Recognition of a DUF3253 domain by an antibody Fv

The target is a DUF3253 domain-containing protein from Methylovirgula sp. 4M-Z18. Its binding site is mostly helical and includes a short glycine-rich loop.

Target sequence: MDDILIAMCADVGAEKTIDPIAAAKAAGEARGGDELAWRSLLTEVRQTAVGLARQGKLVIYRKGKPADPDDFRGVYRIGLPRSE

Starting Fv: VH: DVQLQESGPSLVKPSQTLSLTCSVTGDSITNSVWSWIRKFPGNRLEYMGYVIGEGTAVYNPSLKSRISITRDTSKNQYYLDLNSVTTEDTATYYCANIGKGYWGQGTLVTVSA VL: DIVLTQSPATLSVTPGNSVSLSCRASQSVSSYLHWYQQKSHESPRLLIKATSQRLSGIPSRFSGSGSGTDFTLSINSVETEDFGMYFCQQLYNFPYTFGGGTKLEIK

Co-folded model of the target and the binder:
């Protein structure tokens, strides 16, 4: 899971973010699942994104702004850390 | 019917780049996951990497940035480039779609001076 | 990397008898384990995906079971065309590693 999230974020670049649903679909396909397999992966995507954000490798974004990986709810996106 | 066919050189000199093509017929490479896998002498299989429908590639860390997997959707082909090869890269190379169970016939690549 | 250990390395069987092939993972792979058959000079053939899901066209004498770290491929009433190499592969964590294989041969 880590590798596909990092690769997808790198492909869109630091100025863009990815949708967790798109990440779950890509991971499901990589594991050989059917078209609906991604739905069961949404929790794993979230947990992986949180873990990578705690390590500083990725960032959880809400409404275009970085969110606390330990305290966020609702719709989110995933991206690379940005230079300030 | 879906068919995958590897093509490229069977002999590569050390320090050169090994370049292979996978030609896919009967399915579009813009969907699903398309992989390169190799089998060493002695029956050891290694998953080298894959490319997904939108073009994102994921590589085995053991290949240490020597690997590139790319695609050409207009030709329905995807590619393997392996840089700076040594005799340890001698193997049978397969292109595959693991989830659908599609494999090419494999191509033996020998790395020798 | 997740290591898959297959046992036995070689399994000799008389046609008509049943066998079980083992694949053990160094850490849990949930249910993301595939089984392949490979005969001499052929490509791997996917038999079972996701532990127990037999692919279309695979004879019903092949079945898979297990979870987590311990997985089994069973072949009921082995036929002469079943002899060859069998590999397991995990698809839980990249790189999606393979086991070392079990050779099924005629006794």
């Amino acid at each position: 899971m880590d590798d596909i999230l990092i690769a997808m974020c790198a492909d869109v670049g630091a100025e863009k973010t990815i949708d967790p649903i798109a990440a779950a679909k890509a991971a499901g396909e990589a594991r050989g699942g059917d078209e609906l397999a991604w739905r069961s992966l949404l929790t794993e995507v979230r947990q992986t994104a949180v873990g990578l954000a705690r390590q500083g490798k990725l960032v959880i974004y809400r409404k275009g702004k970085p969110a606390d990986p330990d305290d966020f709810r609702g719709v989110y996106r995933i991206g690379l850390p940005r230079s300030e | 019917d879906v068919q995958l066919q590897e093509s490229g050189p069977s002999l590569v000199k050390p320090s050169q780049t090994l370049s292979l093509t996978c030609s896919v017929t009967g399915d579009s490479i813009t969907n699903s996951v398309w992989s390169w896998i190799r089998k060493f002498p002695g029956n050891r299989l290694e998953y080298m990497g894959y490319v997904i429908g939108e073009g994102t590639a994921v590589y085995n860390p053991s290949l240490k940035s020597r690997i590139s997997i790319t695609r050409d959707t207009s030709k329905n082909q995807y590619y393997l480039d392996l840089n700076s090869v040594t005799t340890e890269d001698t193997a049978t190379y397969y292109c595959a779609n693991i989830g659908k169970g599609y494999w090419g016939q494999g191509t033996l690549v020998t790395v020798s001076a | 990397d997740i290591v898959l250990t297959q046992s036995p390395a070689t399994l000799s069987v008389t046609p008509g008898n049943s066998v079980s092939l083992s694949c053990r993972a160094s850490q849990s792979v949930s249910s993301y384990l595939h089984w392949y058959q490979q005969k001499s000079h052929e490509s791997p053939r996917l038999l079972i995906k996701a532990t127990s899901q037999r692919l279309s066209g695979i004879p019903s004498r092949f079945s898979g079971s297990g979870s987590g770290t311990d997985f089994t491929l069973s072949i009921n009433s082995v036929e002469t065309e079943d002899f060859g190499m069998y590999f397991c592969q995990q698809l839980y964590n990249f790189p999606y590693t393979f086991g070392g294989g079990t050779k099924l041969e005629i006794k």

All structures and changes in binding described here come from computation rather than experiment. Residues are numbered sequentially along each chain, not by an antibody scheme. Initially, heavy-chain CDR-H2 lies along the target helix bearing Asp3, Ile4 and Asp11, while the light chain gathers around target Arg31. Each candidate is built from, and compared with, the best design so far, called the incumbent.

The first candidate combines light-chain Tyr32Asn and Leu91Asp, and ranks far worse. Both original side chains rest against target Arg31, and the altered Fv cannot be placed reliably on the target. Small polar groups may be poor substitutes for surfaces that cradle a long arginine side chain.

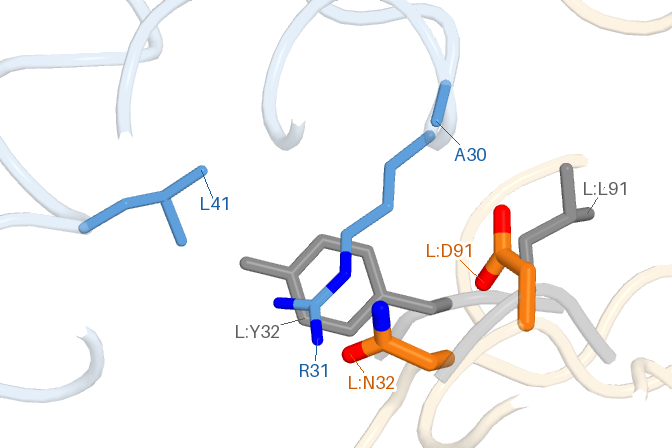
Light-chain Tyr32Asn and Leu91Asp near target Ala30, Arg31 and Leu41, with old side chains gray, new ones orange and target residues blue. Each close-up shows one of several predicted models, with close polar atoms joined by dashes; the discussion ignores those that don't recur across predictions.

Heavy-chain Tyr50Asp with Gly55Glu is predicted to be strongly deleterious. Tyr50 originally meets target Ile4 and Ala30, while Gly55 has no consistent partner. No dependable binding geometry emerges, plausibly because an aromatic ring is lost and negative charge is added near an acidic helix.

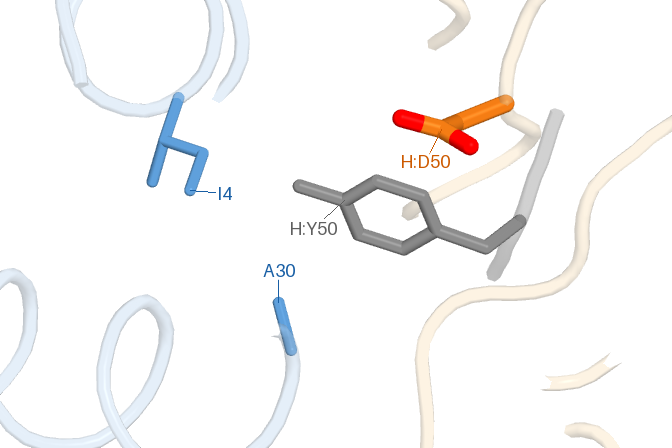
Heavy-chain Tyr50Asp beside target Ile4 and Ala30.

With light-chain Tyr32Trp and Lys49Tyr, the modelled interface improves. In CDR-L1, the larger indole keeps the contact with target Arg31 and also reaches Leu41. Framework position 49 trades a hydrogen bond to the backbone of target Gly32 for contact with Gly33. The Fv also shifts: heavy-chain Ile52 moves from target Ile4 to Ala7, and heavy-chain Glu54 engages target Asp11. Either substitution could be responsible, and both enter the new incumbent.

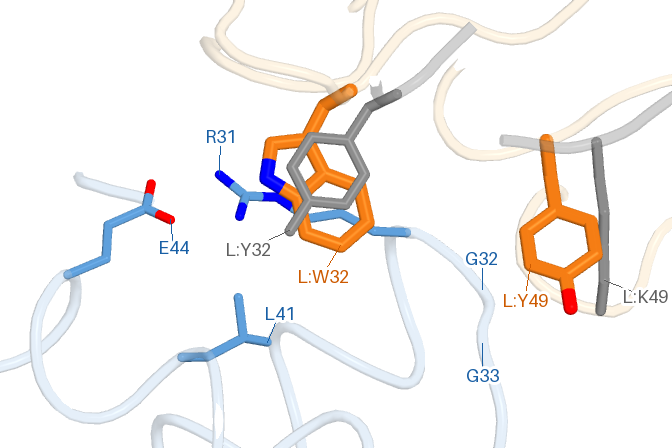
Light-chain Tyr32Trp and Lys49Tyr with target Arg31, Gly32, Gly33 and Leu41.

Pairing heavy-chain Ser32Lys with light-chain Trp32Asp is computed to be highly unfavorable. The lysine lies against target Glu29, which serine only grazed, and the aspartate forms a salt bridge with target Arg31 but gives up Leu41. Complementary charges apparently cannot replace the broad aromatic surface.

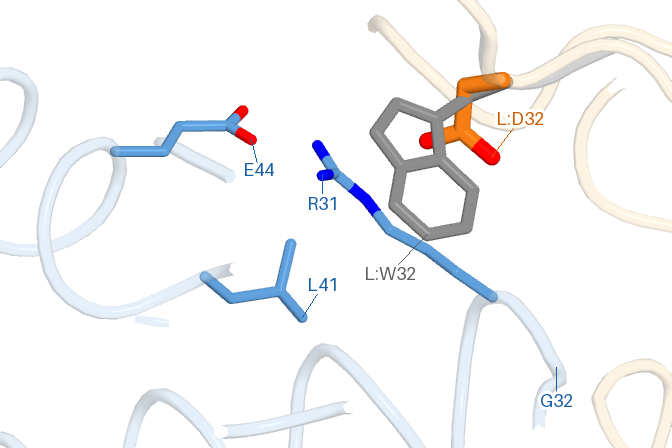
Light-chain Trp32Asp beside target Arg31 and Leu41.

Predicted affinity increases with heavy-chain Gly53Tyr and Glu54Lys. Where glycine only brushed target Asp11, tyrosine covers Met8 and Ala26, a nonpolar patch suited to a ring. Lys54 retains the contact and backbone hydrogen bond with target Asp11, and probably relieves repulsion between acids. Both substitutions are carried forward.

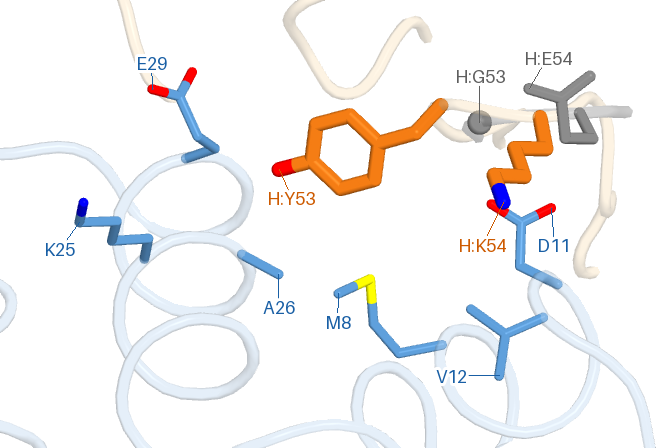
Heavy-chain Gly53Tyr and Glu54Lys with target Met8, Asp11 and Ala26.

A candidate bearing heavy-chain Lys100Tyr and light-chain Phe94Asn ranks much worse. In CDR-H3, position 100 loses its marginal contact with target Glu29. Asn94 adds a hydrogen bond to target Asp3, where phenylalanine only packed, but heavy-chain Tyr50 and Ser32 lose the bonds they now make to target Asp3 and Glu29, respectively. The local gain seems outweighed by these losses.

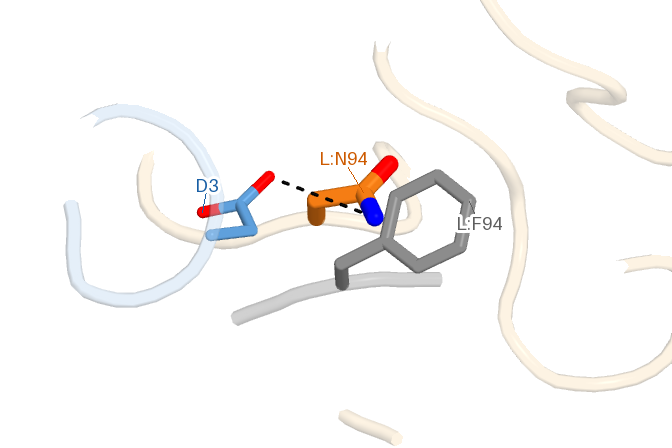
Light-chain Phe94Asn beside target Asp3.

Heavy-chain Thr56Tyr and light-chain Tyr96Arg make the modelled interface deteriorate sharply. In the incumbent, Thr56 touches target Ala7 and hydrogen-bonds to Asp11 through both backbone and side chain, while Tyr96 bonds to target Asp3. The candidate's placement is uncertain, perhaps because both polar anchors are disturbed together.

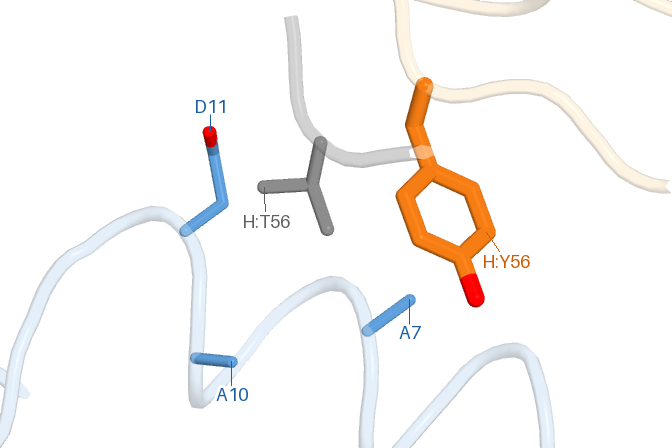
Heavy-chain Thr56Tyr with target Ala7, Ala10 and Asp11.

Heavy-chain Ile52Leu with light-chain Tyr96Phe is predicted to be markedly deleterious. Isoleucine spans target Ala7, Met8 and Asp11, whereas leucine reaches only Ala7. Phenylalanine lacks the hydroxyl that bonds to target Asp3, and heavy-chain Lys54 and Gly55 lose their backbone bonds to target Asp11. Even conservative changes can evidently unsettle this network.

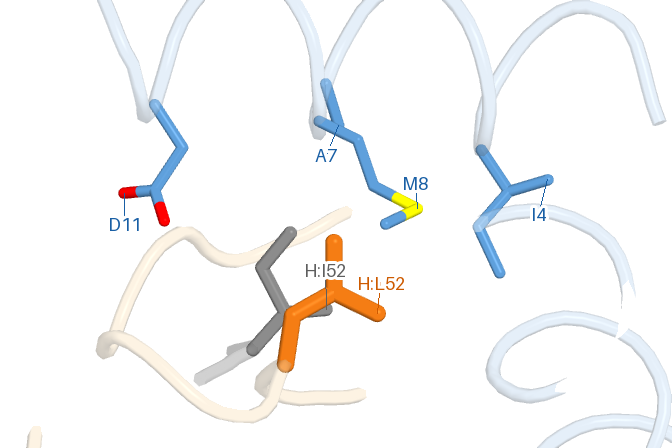
Heavy-chain Ile52Leu among target Ile4, Ala7, Met8 and Asp11.

Introducing heavy-chain Gly55Arg and light-chain His34Trp greatly decreases predicted affinity. The Gly55 backbone ordinarily bonds to target Asp11, and His34 to the backbone of target Arg31. The new complex has no well-defined arrangement, suggesting that one or both positions lack room for a large side chain.

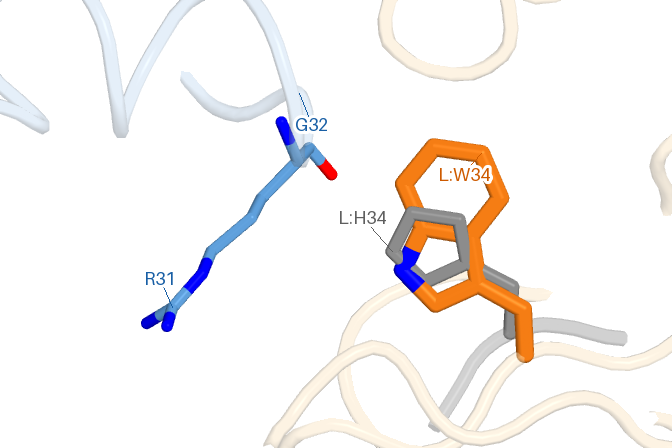
Light-chain His34Trp near target Arg31 and Gly32.

The heavy-chain pair Tyr50Gly and Lys54Arg ranks worse. Glycine surrenders the hydrogen bond to target Asp3 and the packing against Ile4. Arginine preserves the charge of lysine but not its hold on target Asp11, so the grip on this helix appears to loosen at both ends.

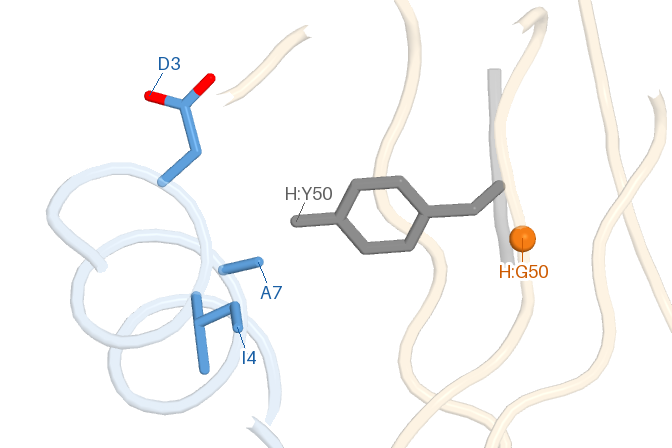
Heavy-chain Tyr50Gly with target Asp3, Ile4 and Ala7.

Heavy-chain Thr56Phe together with light-chain Tyr96Phe is computed to be very unfavorable. These substitutions remove the hydroxyls directed at target Asp11 and Asp3, respectively, and the Fv finds no convincing orientation. The target carboxylates probably need hydrogen-bond donors, which a phenyl ring cannot supply.

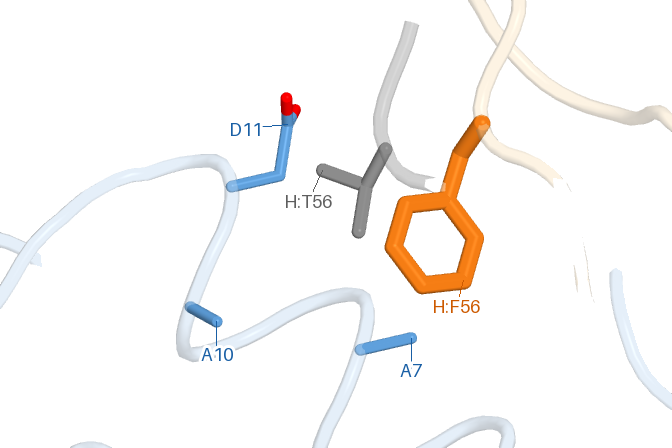
Heavy-chain Thr56Phe near target Ala7, Ala10 and Asp11.

With heavy-chain Gly55Asp and light-chain Phe94Asn, predicted affinity decreases steeply. Position 55 loses its backbone bond to target Asp11, possibly through repulsion or reduced flexibility. Asn94 again bonds to target Asp3, but the Fv moves and heavy-chain Tyr50 leaves target Asp3 and Ile4 for Ala30.

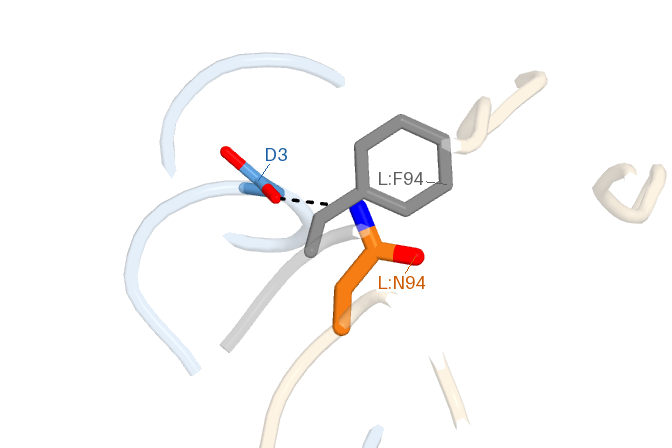
Light-chain Phe94Asn and target Asp3.

Light-chain Leu91Ser and Phe94Ile, both in CDR-L3, are predicted to be deleterious. Serine keeps the contacts with target Arg31 and adds a bond to its backbone, while isoleucine still meets target Asp3. The cost may lie farther away, where heavy-chain Tyr50 loses its bond to target Asp3, and heavy-chain Lys54 and Gly55 lose theirs to target Asp11.

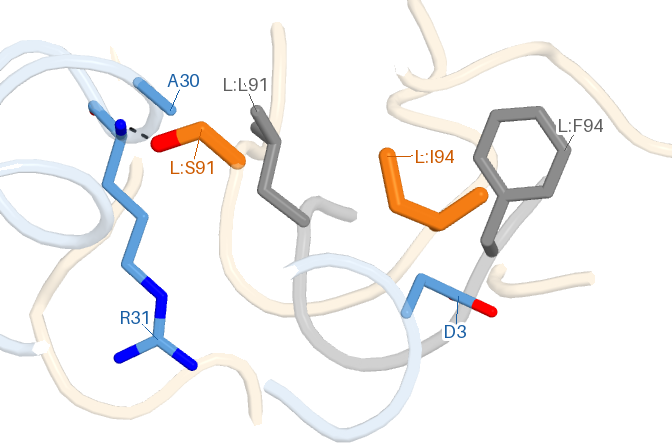
Light-chain Leu91Ser and Phe94Ile with target Asp3, Ala30 and Arg31.

Combining heavy-chain Tyr50Val with light-chain Tyr96Phe gives a candidate that ranks far worse. Both tyrosines hydrogen-bond to target Asp3, and neither replacement stays in contact with the target. Heavy-chain Val58 comes to rest against that aspartate, but a nonpolar neighbor is presumably little compensation.

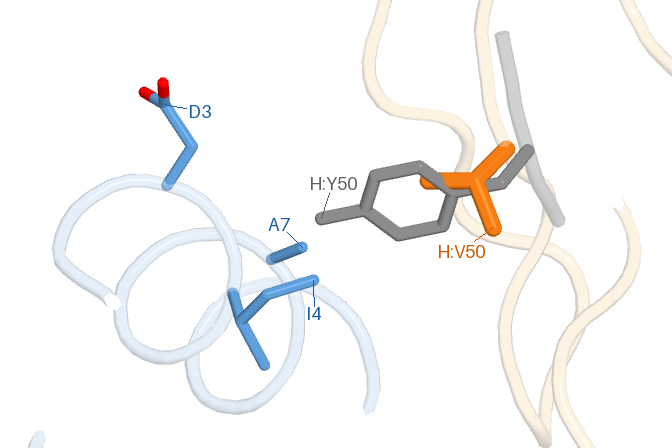
Heavy-chain Tyr50Val near target Asp3, Ile4 and Ala7.

After heavy-chain Tyr50Phe and light-chain Leu91Trp, the modelled interface deteriorates substantially. Tryptophan preserves the interactions with target Arg31 and adds Ala30, but Phe50 cannot hydrogen-bond to target Asp3 and scarcely reaches it. The missing hydroxyl is a likely cause, although the added bulk may contribute.

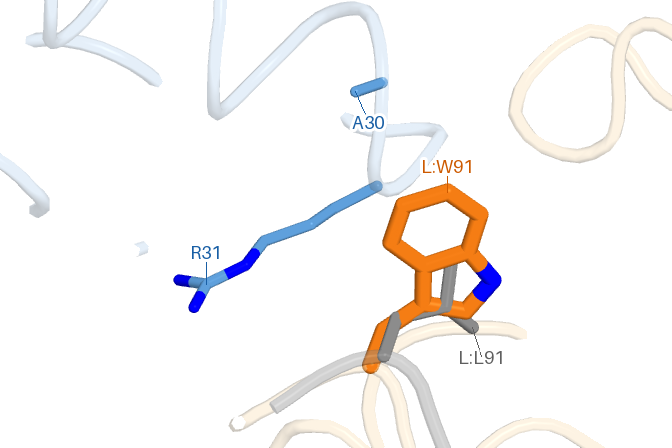
Light-chain Leu91Trp beside target Ala30 and Arg31.

Heavy-chain Tyr53Gly with Lys54Pro is computed to be strongly unfavorable. Glycine abandons target Met8 and Ala26, and proline, which has no backbone amide hydrogen, loses target Asp11. Neighboring heavy-chain Ile52 and Gly55 also lose contacts, suggesting that the loop works as a unit.

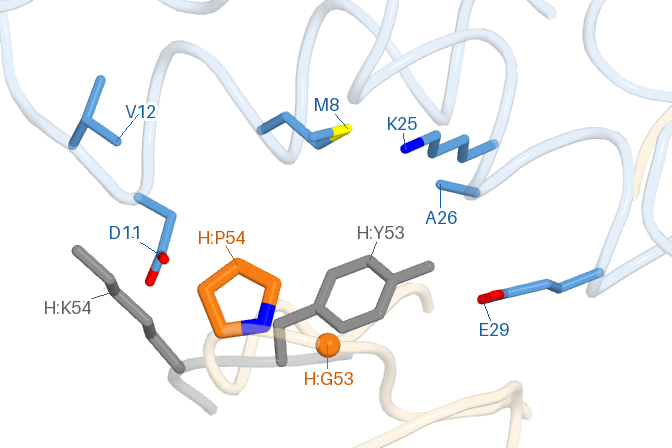
Heavy-chain Tyr53Gly and Lys54Pro with target Met8, Asp11 and Ala26.

Heavy-chain Gly99Asp with the light-chain reversion Tyr49Lys is predicted to be beneficial. Where glycine only skimmed the surface, Asp99 of CDR-H3 sits against target Glu29 and Gly32. Lys49 gives up target Gly33 but recovers the bond to the Gly32 backbone. Elsewhere, heavy-chain Tyr53 gains a hydrogen bond to target Glu29 as heavy-chain Ser32 loses one, and light-chain Trp32 reaches target Gly33. Asp99 also brings like charges together at target Glu29, so the contacts explain the result only partly. Both substitutions are retained.

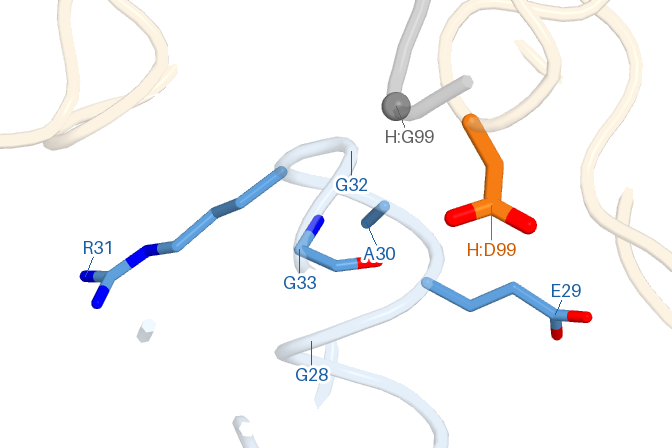
Heavy-chain Gly99Asp beside target Glu29, Gly32 and their neighbors.

This incumbent is the best design overall, ranking far better than the starting Fv, and its interface is predicted with confidence. It carries heavy-chain Gly53Tyr, Glu54Lys and Gly99Asp, and light-chain Tyr32Trp.

Final Fv: VH: DVQLQESGPSLVKPSQTLSLTCSVTGDSITNSVWSWIRKFPGNRLEYMGYVIYKGTAVYNPSLKSRISITRDTSKNQYYLDLNSVTTEDTATYYCANIDKGYWGQGTLVTVSA VL: DIVLTQSPATLSVTPGNSVSLSCRASQSVSSWLHWYQQKSHESPRLLIKATSQRLSGIPSRFSGSGSGTDFTLSINSVETEDFGMYFCQQLYNFPYTFGGGTKLEIK

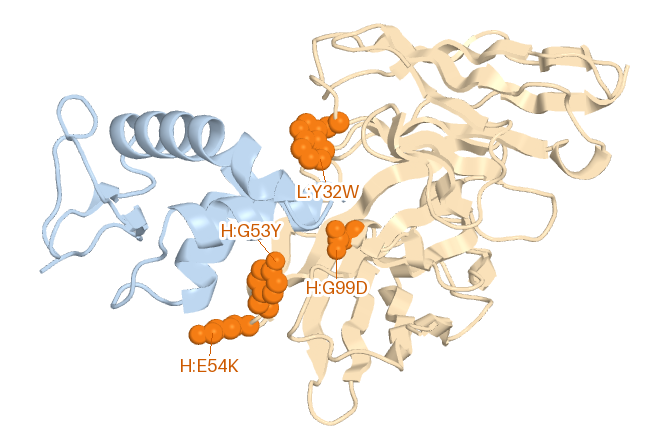
The final complex, with the target pale blue, the binder pale orange and side chains that differ from the start as orange spheres.

Because the substitutions come in pairs, preferences at single positions are inferences. The predictions favor a binder that holds target Asp3, Asp11 and Arg31 together. At Asp3, they favor hydroxyl-bearing rings at heavy-chain Tyr50 and light-chain Tyr96, with light-chain Phe94 alongside. At Asp11, they favor a closely fitted heavy-chain loop: Ile52 for packing, a backbone donor such as lysine at 54, glycine at 55 and the small hydroxyl-bearing Thr56. Tyr53 extends that loop over target Met8, Ala26 and Glu29. Around target Arg31 and the adjoining glycines, they favor a broad aromatic at light-chain position 32, supported by light-chain His34, Leu91 and Tyr92, and the pairing of light-chain Lys49 with heavy-chain Asp99.

The predictions disfavor removing the tyrosine hydroxyls at target Asp3, placing charged residues at heavy-chain 55 or aromatics at heavy-chain 56, and exchanging the packing around target Arg31 for small polar groups. A new salt bridge or hydrogen bond is not expected to help when it costs these established contacts.